Student: The target is a CdiI immunity protein domain-containing protein from Actinomycetes: MISEGLQDFLTSYCGADEDMAETRRIMQGEAGAYFAPWLKPELDAAIADQSVSPEQARYLMSRRFGNAEEVAEWLAGLRREWFG

The starting binder is this nanobody: QVQLQESGGGLVQAGGSLRLSCAASAAISDFNLMGWYRQAPGKERAAAAAAFGNGLTYAADSVKGRFTISRDNAKNTVYLQMNSLKPEDTAVYYCAALRRSGRKGLYWGQGTQVTVSS

A model of the two together, with the target as the first chain:
């Protein structure tokens, strides 16, 4: 359901062993301007549709959630931190 | 350790063209993003154009239609084709890359000067 680009992004920058403060600095810094045009709408869709299951979150990011709503809430927090 | 080397800058008359290159010391498949920022005299550094590993590209409104970015995976190189150059394009152009591993952060080249004379 979610794009291969979003899957790659979550695996690369949002995994459980990643420093999320560093990911935040990347997204809020100079690189964010390049990601925002495609990443914002894809995150918004994934949050609204709850299209990342707990199984996908575990596979892509090595993170555990109880249900898809919890995944969406976590993603919404990141989206808000990075892009306002 | 990754190193980025820009080339292709120089002096050109308005209306002219230049092609910048950014060669990486590692496979460019290791980067989610490779792109170009520019800093004009007295201005803040600003995003110009970028290519993502998924095939998407970005170009700022000020250069859209005039600048084209491309990747050559075999040569580990990203190119910026700059056409219809204007004096306002005069700047130091920096290559930047973001590794797929977030802890590696954003890498920068040393910059290459582009000067567009009227």
């Amino acid at each position: 359901m979610i794009s291969e680009g979003l899957q790659d992004f979550l695996t690369s920058y949002c995994g459980a062993d990643e420093d999320m403060a560093e990911t935040r600095r990347i997204m809020q810094g100079e690189a964010g301007a390049y990601f925002a045009p495609w990443l914002k709408p894809e995150l918004d869709a994934a949050i609204a549709d709850q299209s990342v299951s707990p199984e996908q979150a575990r596979y892509l990011m090595s993170r555990r959630f109880g249900n898809a709503e919890e995944v969406a809430e976590w993603l919404a927090g990141l989206r808000r931190e990075w892009f306002g | 350790q990754v190193q980025l080397q820009e080339s292709g800058g120089g002096l050109v008359q308005a209306g002219g063209s230049l092609r910048l290159s950014c060669a990486a010391s590692a496979a460019i498949s290791d980067f989610n993003l490779m792109g170009w920022y520019r800093q004009a005299p007295g201005k803040e550094r600003a995003a110009a154009a970028a290519a993502f590993g998924n095939g998407l590209t970005y170009a700022a409104d000020s250069v859209k239609g005039r600048f084209t970015i491309s990747r050559d995976n075999a040569k580990n190189t990203v190119y910026l084709q700059m056409n219809s150059l204007k004096p306002e394009d005069t700047a130091v152009y920096y290559c930047a890359a973001l590794r797929r591993s977030g802890r590696k952060g954003l890498y920068w080249g040393q910059g290459t000067q582009v000067t567009v004379s009227s």

How does it sit?

Tutor: Structures and outcomes here are all computed, with no assay behind them, and numbering runs sequentially along each chain, not by an antibody scheme. The nanobody covers a mostly helical surface. Its Leu33, Tyr37, Ala47, Ala50, Phe52 and Tyr58 surround target Tyr34. Its CDR3 reaches target Asp8, Tyr13 and Ile26, while framework Arg45 pairs with target Glu30.

Student: The first mutant is Y58T in CDR2, where tyrosine rests against target Tyr34 and Pro37. Is that an improvement or a regression?

Tutor: A predicted improvement, so it becomes the baseline. Thr58 keeps only the Tyr34 contact. Binder Ala48 and Lys104 gain backbone hydrogen bonds to target Tyr34 and Glu22, though binder Tyr37 loses one to target Ala31. The smaller side chain may let the binder settle closer.

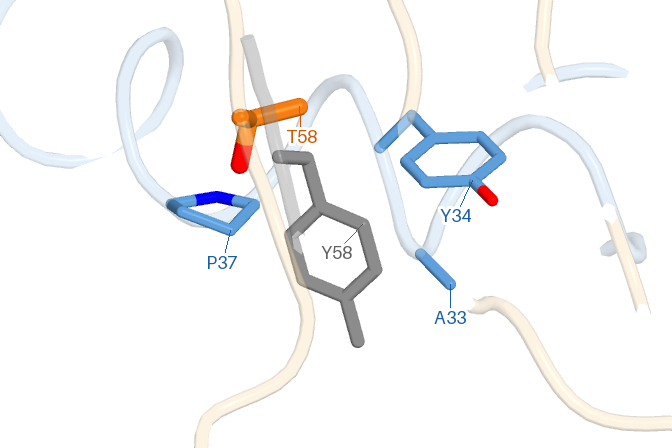
Y58T by target Ala33, Tyr34 and Pro37, with the old side chain gray, the new orange and target residues blue. Here and below, any dashes link polar atoms that lie close in one sampled model; the text follows the consensus of the predictions, so the two can differ.

Student: CDR2's Phe52 lies against target Tyr34, Phe35 and Trp38. Would you expect F52Y to destabilise the complex?

Tutor: Yes, severely, by prediction. No reliable binding arrangement emerges. Perhaps the added hydroxyl is hard to accommodate with these neighbours.

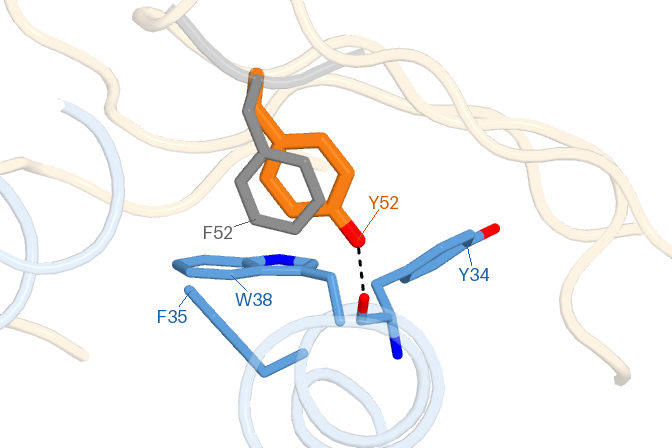
F52Y by target Tyr34, Phe35 and Trp38.

Student: Binder Asn32 hydrogen-bonds to target Asp8 and touches Tyr13, Leu56 meets target Trp38, and Leu106 covers target Glu30 and Ala31. Could N32S, L56I and L106W tighten the hold?

Tutor: No, a far looser hold is predicted, with no clear placement. Tryptophan might be too bulky, but the three replacements cannot be separated.

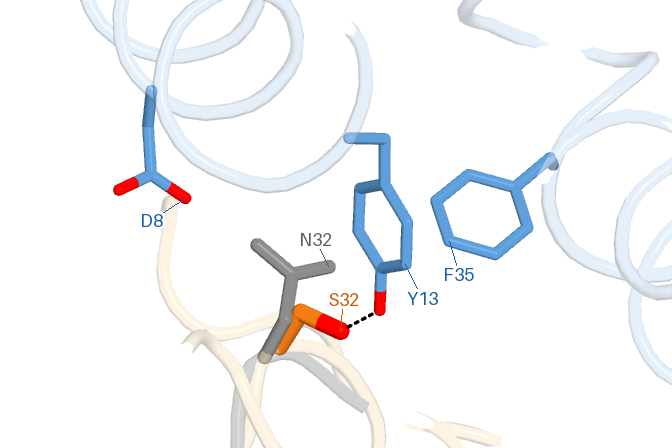
N32S by target Asp8, Tyr13 and Phe35.

Student: CDR2's Ala50 sits against target Tyr34. How would binding shift with A50W?

Tutor: It would likely weaken greatly. The model cannot dock it convincingly, probably because tryptophan claims the space Tyr34 needs.

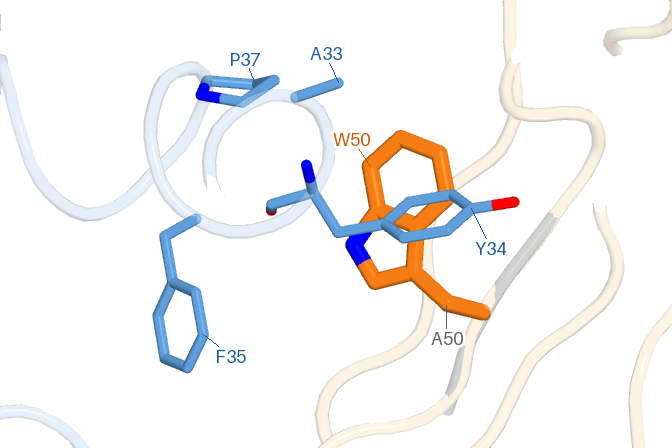
A50W laid onto the earlier design's pose, by target Ala33, Tyr34, Phe35 and Pro37.

Student: CDR3's Gly105 only grazes target Glu22 and Ile26. Imagine G105R alone: how would affinity compare?

Tutor: Predicted affinity is roughly unchanged, so the baseline stays. Arginine merely brushes Ile26 and finds no acidic partner.

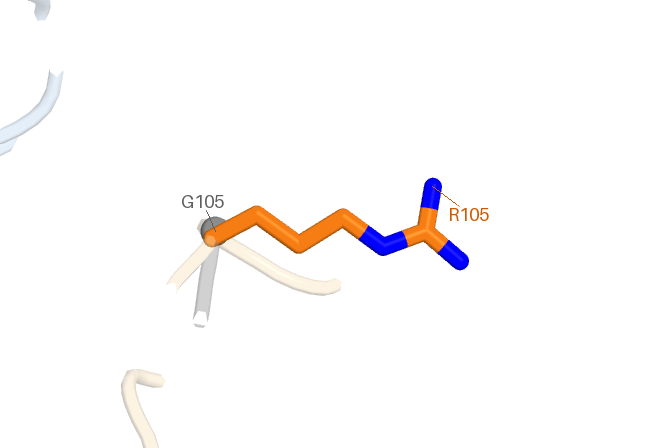
G105R, with no target residue close enough to draw.

Student: Back to CDR1's Asn32, against target Asp8 and Tyr13. Is N32F an improvement or a regression?

Tutor: Neither; it is predicted to perform on par and is not kept. The ring contacts target Asp8, Phe9, Ser12, Tyr13 and Phe35, so broader packing may just offset the lost hydrogen bond.

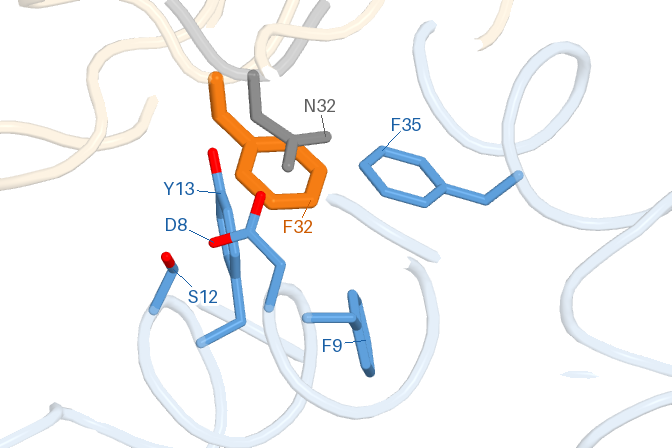
N32F by target Asp8, Phe9, Ser12, Tyr13 and Phe35.

Student: Would N32D, S101R and G105E destabilise the complex? We know Asn32 and Gly105; CDR3's Ser101 has no steady partner.

Tutor: No, stability likely stays the same, as does the baseline. Asp32 hydrogen-bonds to target Tyr13, while the other two contribute little contact. Binder Arg99 loses its backbone bond to Tyr13 and Arg100 its salt bridge to target Asp8, so these links seem replaceable here.

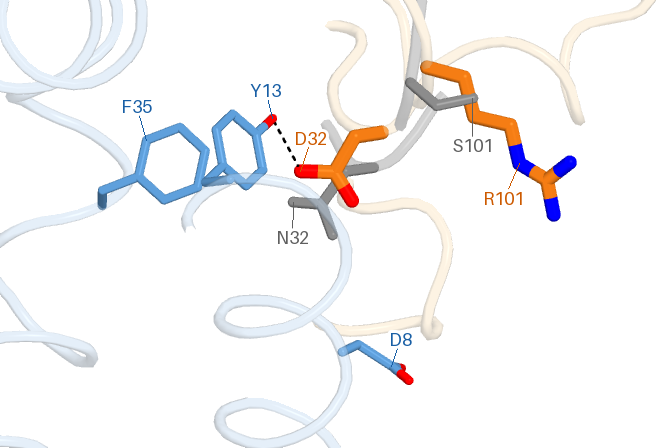
N32D and S101R, with target Asp8, Tyr13 and Phe35.

Student: Could F52D, R103Y and L106N give a tighter hold? Phe52 meets the target's three aromatics, Arg103 skims target Glu22, and Leu106 covers Glu30 and Ala31.

Tutor: No, the predicted hold is far looser, without a dependable pose. A charge among aromatic rings is a plausible cause, though this mutant does not isolate it.

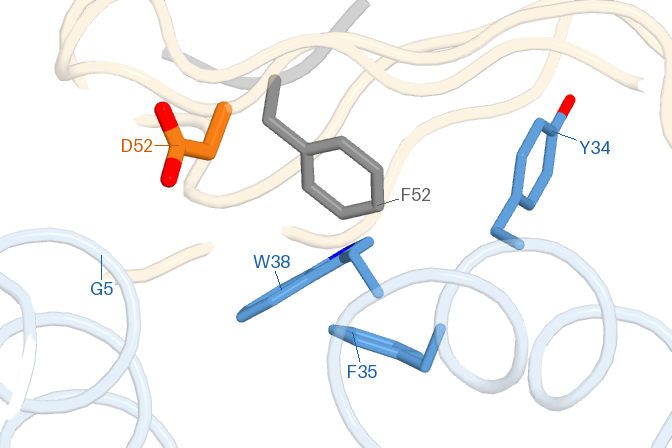
F52D by target Gly5, Tyr34, Phe35 and Trp38.

Student: How would binding shift with N32I, F52Y and N54S? Asn32 and Phe52 sit as before, and CDR2's Asn54 grazes target Gly5.

Tutor: It would probably strengthen, and this becomes the baseline. Ile32 nestles against target Asp8, Phe9 and Tyr13, and Ser54 touches target Glu4. Tyr52 retains the aromatic packing and hydrogen-bonds to Trp38 and the Tyr34 backbone. Since F52Y alone fares badly, its companions may help seat the hydroxyl.

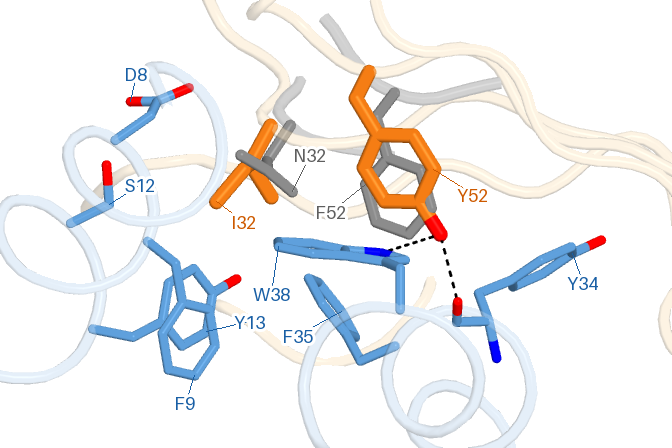
F52Y and N32I by target Asp8, Phe9, Ser12, Tyr13, Tyr34, Phe35 and Trp38.

Student: In CDR3, Leu98 contacts target Ile26, Ala31 and Phe35, Arg99's backbone bonds to target Tyr13, and Arg100 pairs with target Asp8. How would affinity compare with L98N, R99Y and R100G?

Tutor: Far lower predicted affinity, with no settled pose. Removing a hydrophobic contact and a salt bridge together may be too much.

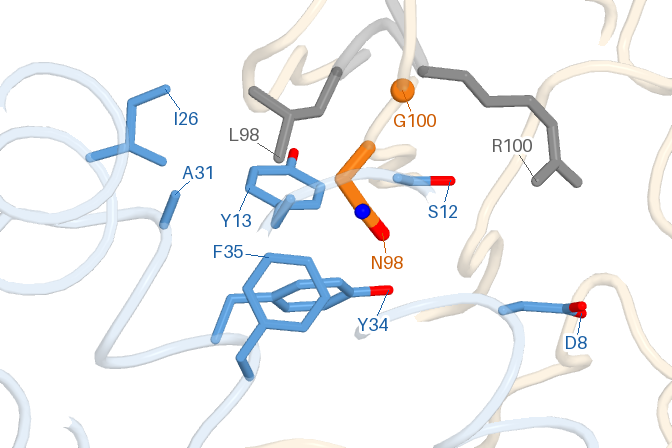
L98N and R100G by target Asp8, Ser12, Tyr13, Ile26, Ala31, Tyr34 and Phe35.

Student: Are L33I, Y52F and L106F an improvement or a regression? Leu33 touches target Tyr34 and Phe35, Tyr52 has those hydrogen bonds, and Leu106 covers Glu30 and Ala31.

Tutor: A large predicted regression. The binder shifts: Ile33 moves to target Phe35 and Trp38, Phe106 adds Tyr34 and Phe35, and Phe52 leaves the aromatics for target Gly5. Losing the hydroxyl may unseat CDR2, but all three could contribute.

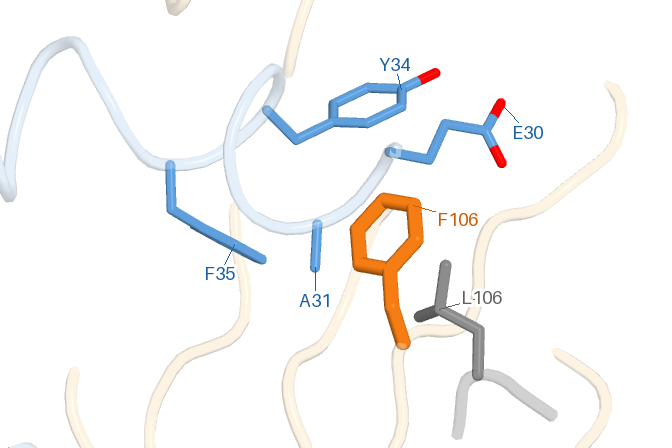
L106F by target Glu30, Ala31, Tyr34 and Phe35.

Student: Ile32 meets target Asp8, Phe9 and Tyr13, Gly53 skims Asp8, and Ser54 touches Glu4. Would I32T, G53N and S54P destabilise the complex?

Tutor: Yes, likely by a lot. Thr32 retains only Tyr13, now hydrogen-bonded, while Asn53 and Pro54 keep their predecessors' contacts. Binder Tyr52 abandons target Tyr34 to bond with Asp8 and Phe9, suggesting its placement depends on its neighbours.

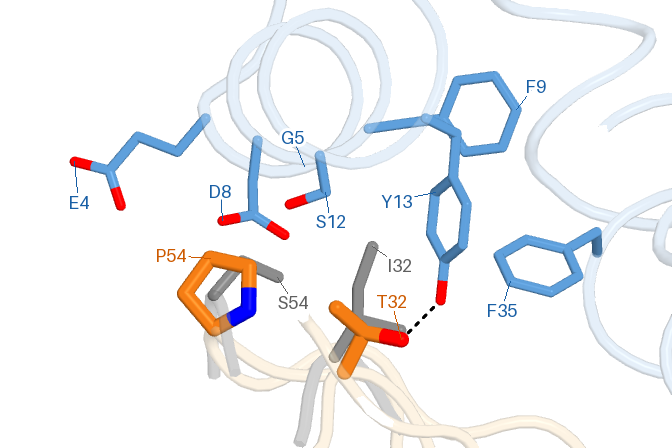
I32T and S54P by target Glu4, Gly5, Asp8, Phe9, Ser12, Tyr13 and Phe35.

Student: Could G35R, R99N and K104H tighten the hold? Binder Gly35 grazes target Tyr34, and Arg99 bonds to Tyr13. Lys104 touches Tyr13, bonds to target Ser12's backbone and pairs with target Glu18.

Tutor: No, a far looser hold is expected, and placement becomes uncertain. Arginine may crowd Tyr34, and histidine is a poor substitute for lysine's reach and charge.

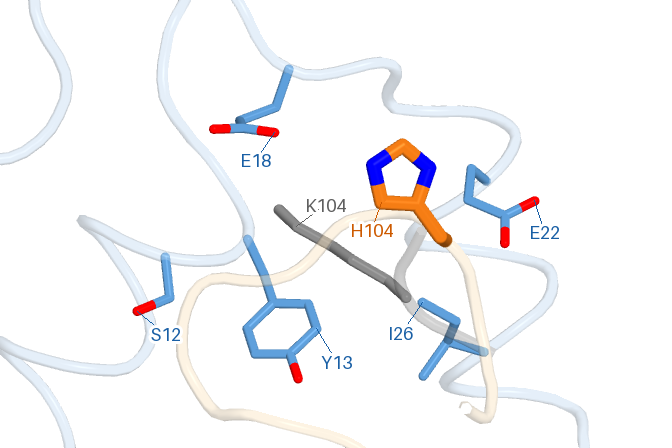
K104H by target Ser12, Tyr13, Glu18, Glu22 and Ile26.

Student: Ser54, Leu56 and Arg100 meet target Glu4, Trp38 and Asp8 respectively. How would binding shift with S54Y, L56I and R100H?

Tutor: Its strength would probably not change, so the baseline stays. The binder repositions, Tyr54 and Ile56 lack steady partners, and His100 touches target Ser12. New backbone hydrogen bonds to target Tyr34 and Tyr13 may compensate.

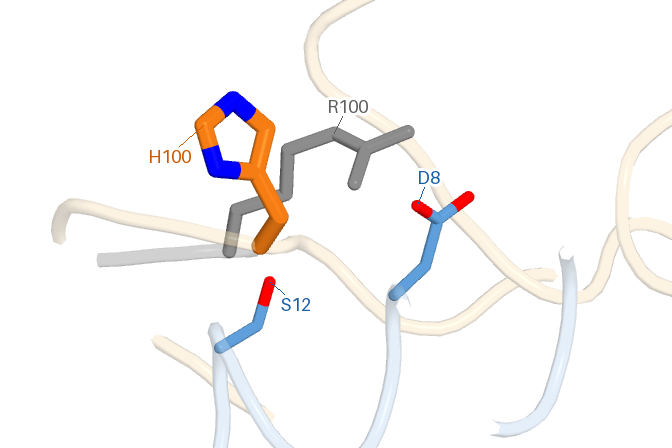
R100H by target Asp8 and Ser12.

Student: Imagine L56R, S101R and L106F. Leu56 meets target Trp38, Ser101 is free, and Leu106 covers Glu30 and Ala31. How would affinity compare?

Tutor: Higher predicted affinity, making this the baseline. Arg56 keeps Trp38 and adds a salt bridge to target Glu42, Phe106 also reaches Tyr34, and Arg101 just brushes target Thr11. Charge pairing and extra ring contact could both help.

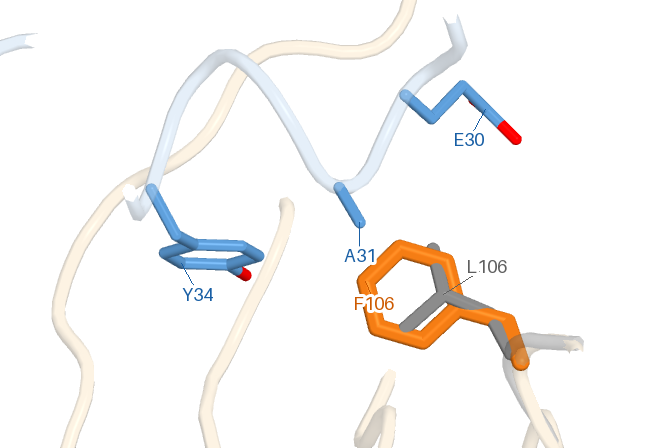
L106F by target Glu30, Ala31 and Tyr34.

Student: Are I32A, R99K and K104Y an improvement or a regression? Ile32 now also touches target Phe35, Arg99 bonds to Tyr13, and Lys104 adds target Glu22 and Ile26 to its earlier partners.

Tutor: A large predicted regression. Lys99 preserves the backbone bond, but Ala32 retains only Tyr13, and Tyr104 loses the Ser12 and Glu18 links. Those two losses are the likelier causes.

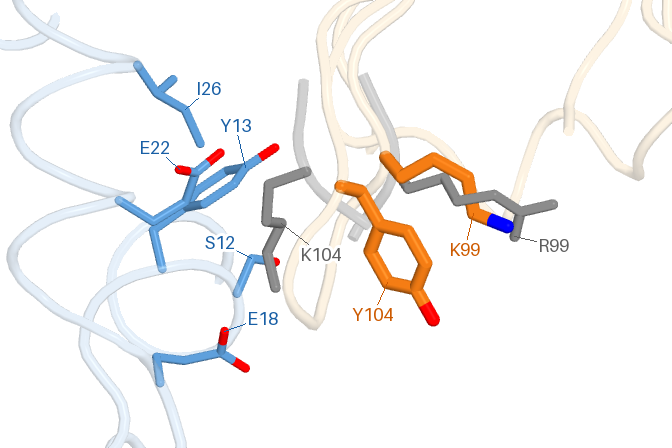
K104Y and R99K by target Ser12, Tyr13, Glu18, Glu22 and Ile26.

Student: Arg56 lies against target Trp38 and pairs with Glu42. Would R56L destabilise the complex?

Tutor: Yes, it is likely destabilised. Leucine keeps Trp38 but loses the salt bridge. This lone replacement shows that arginine contributes, presumably through its charge.

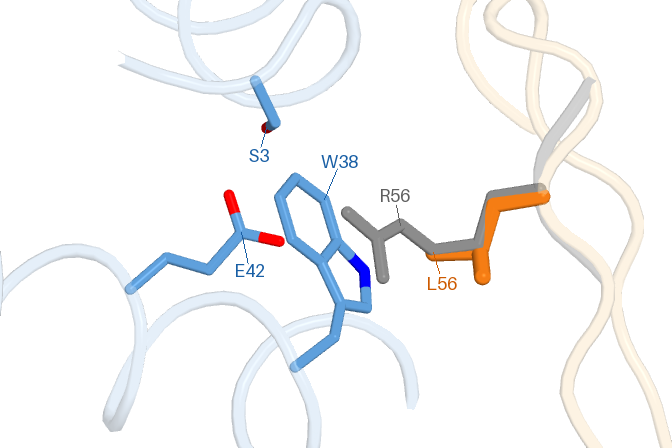
R56L by target Ser3, Trp38 and Glu42.

Student: Which design comes out best?

Tutor: The one carrying N32I, F52Y, N54S, L56R, Y58T, S101R and L106F: QVQLQESGGGLVQAGGSLRLSCAASAAISDFILMGWYRQAPGKERAAAAAAYGSGRTTAADSVKGRFTISRDNAKNTVYLQMNSLKPEDTAVYYCAALRRRGRKGFYWGQGTQVTVSS

It is predicted to bind far better than the start, with moderate confidence in the interface.

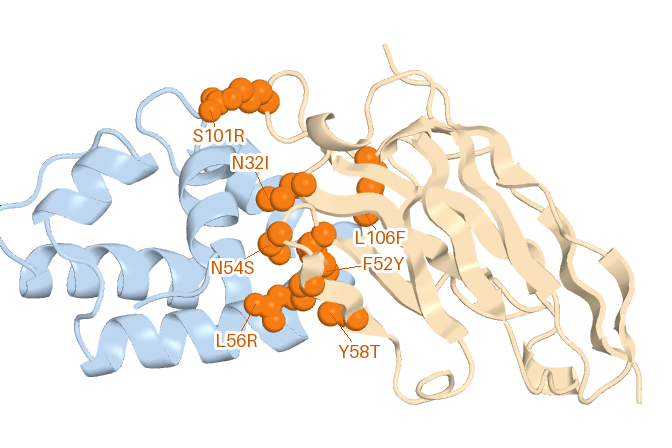
The final complex, target pale blue and binder pale orange, with changed side chains as orange spheres.

Student: So what does this target want?

Tutor: The predictions favor enclosing its Tyr34, Phe35 and Trp38, with a small residue at binder position 50, threonine at 58, and tyrosine at 52 accompanied by Ile32 and Ser54. Hydrophobic Leu33, Leu98 and Phe106 complete that packing in the best design, though none is tested alone.

Around the patch, they favor positive side chains that reach target acids: most clearly Arg56 to Glu42, and probably Lys104 to Glu18. Binder Arg45 and Arg100 also pair with target Glu30 and Asp8, though the latter bridge seems dispensable, and charge at 105 brings no evident gain.

Avoid bulk at 50 and Tyr52 without its companions. Treat bulk at 35, aspartate at 52, shrinking Ile32 and replacing Leu98 or Lys104 as risky, remembering that those warnings come from combined replacements.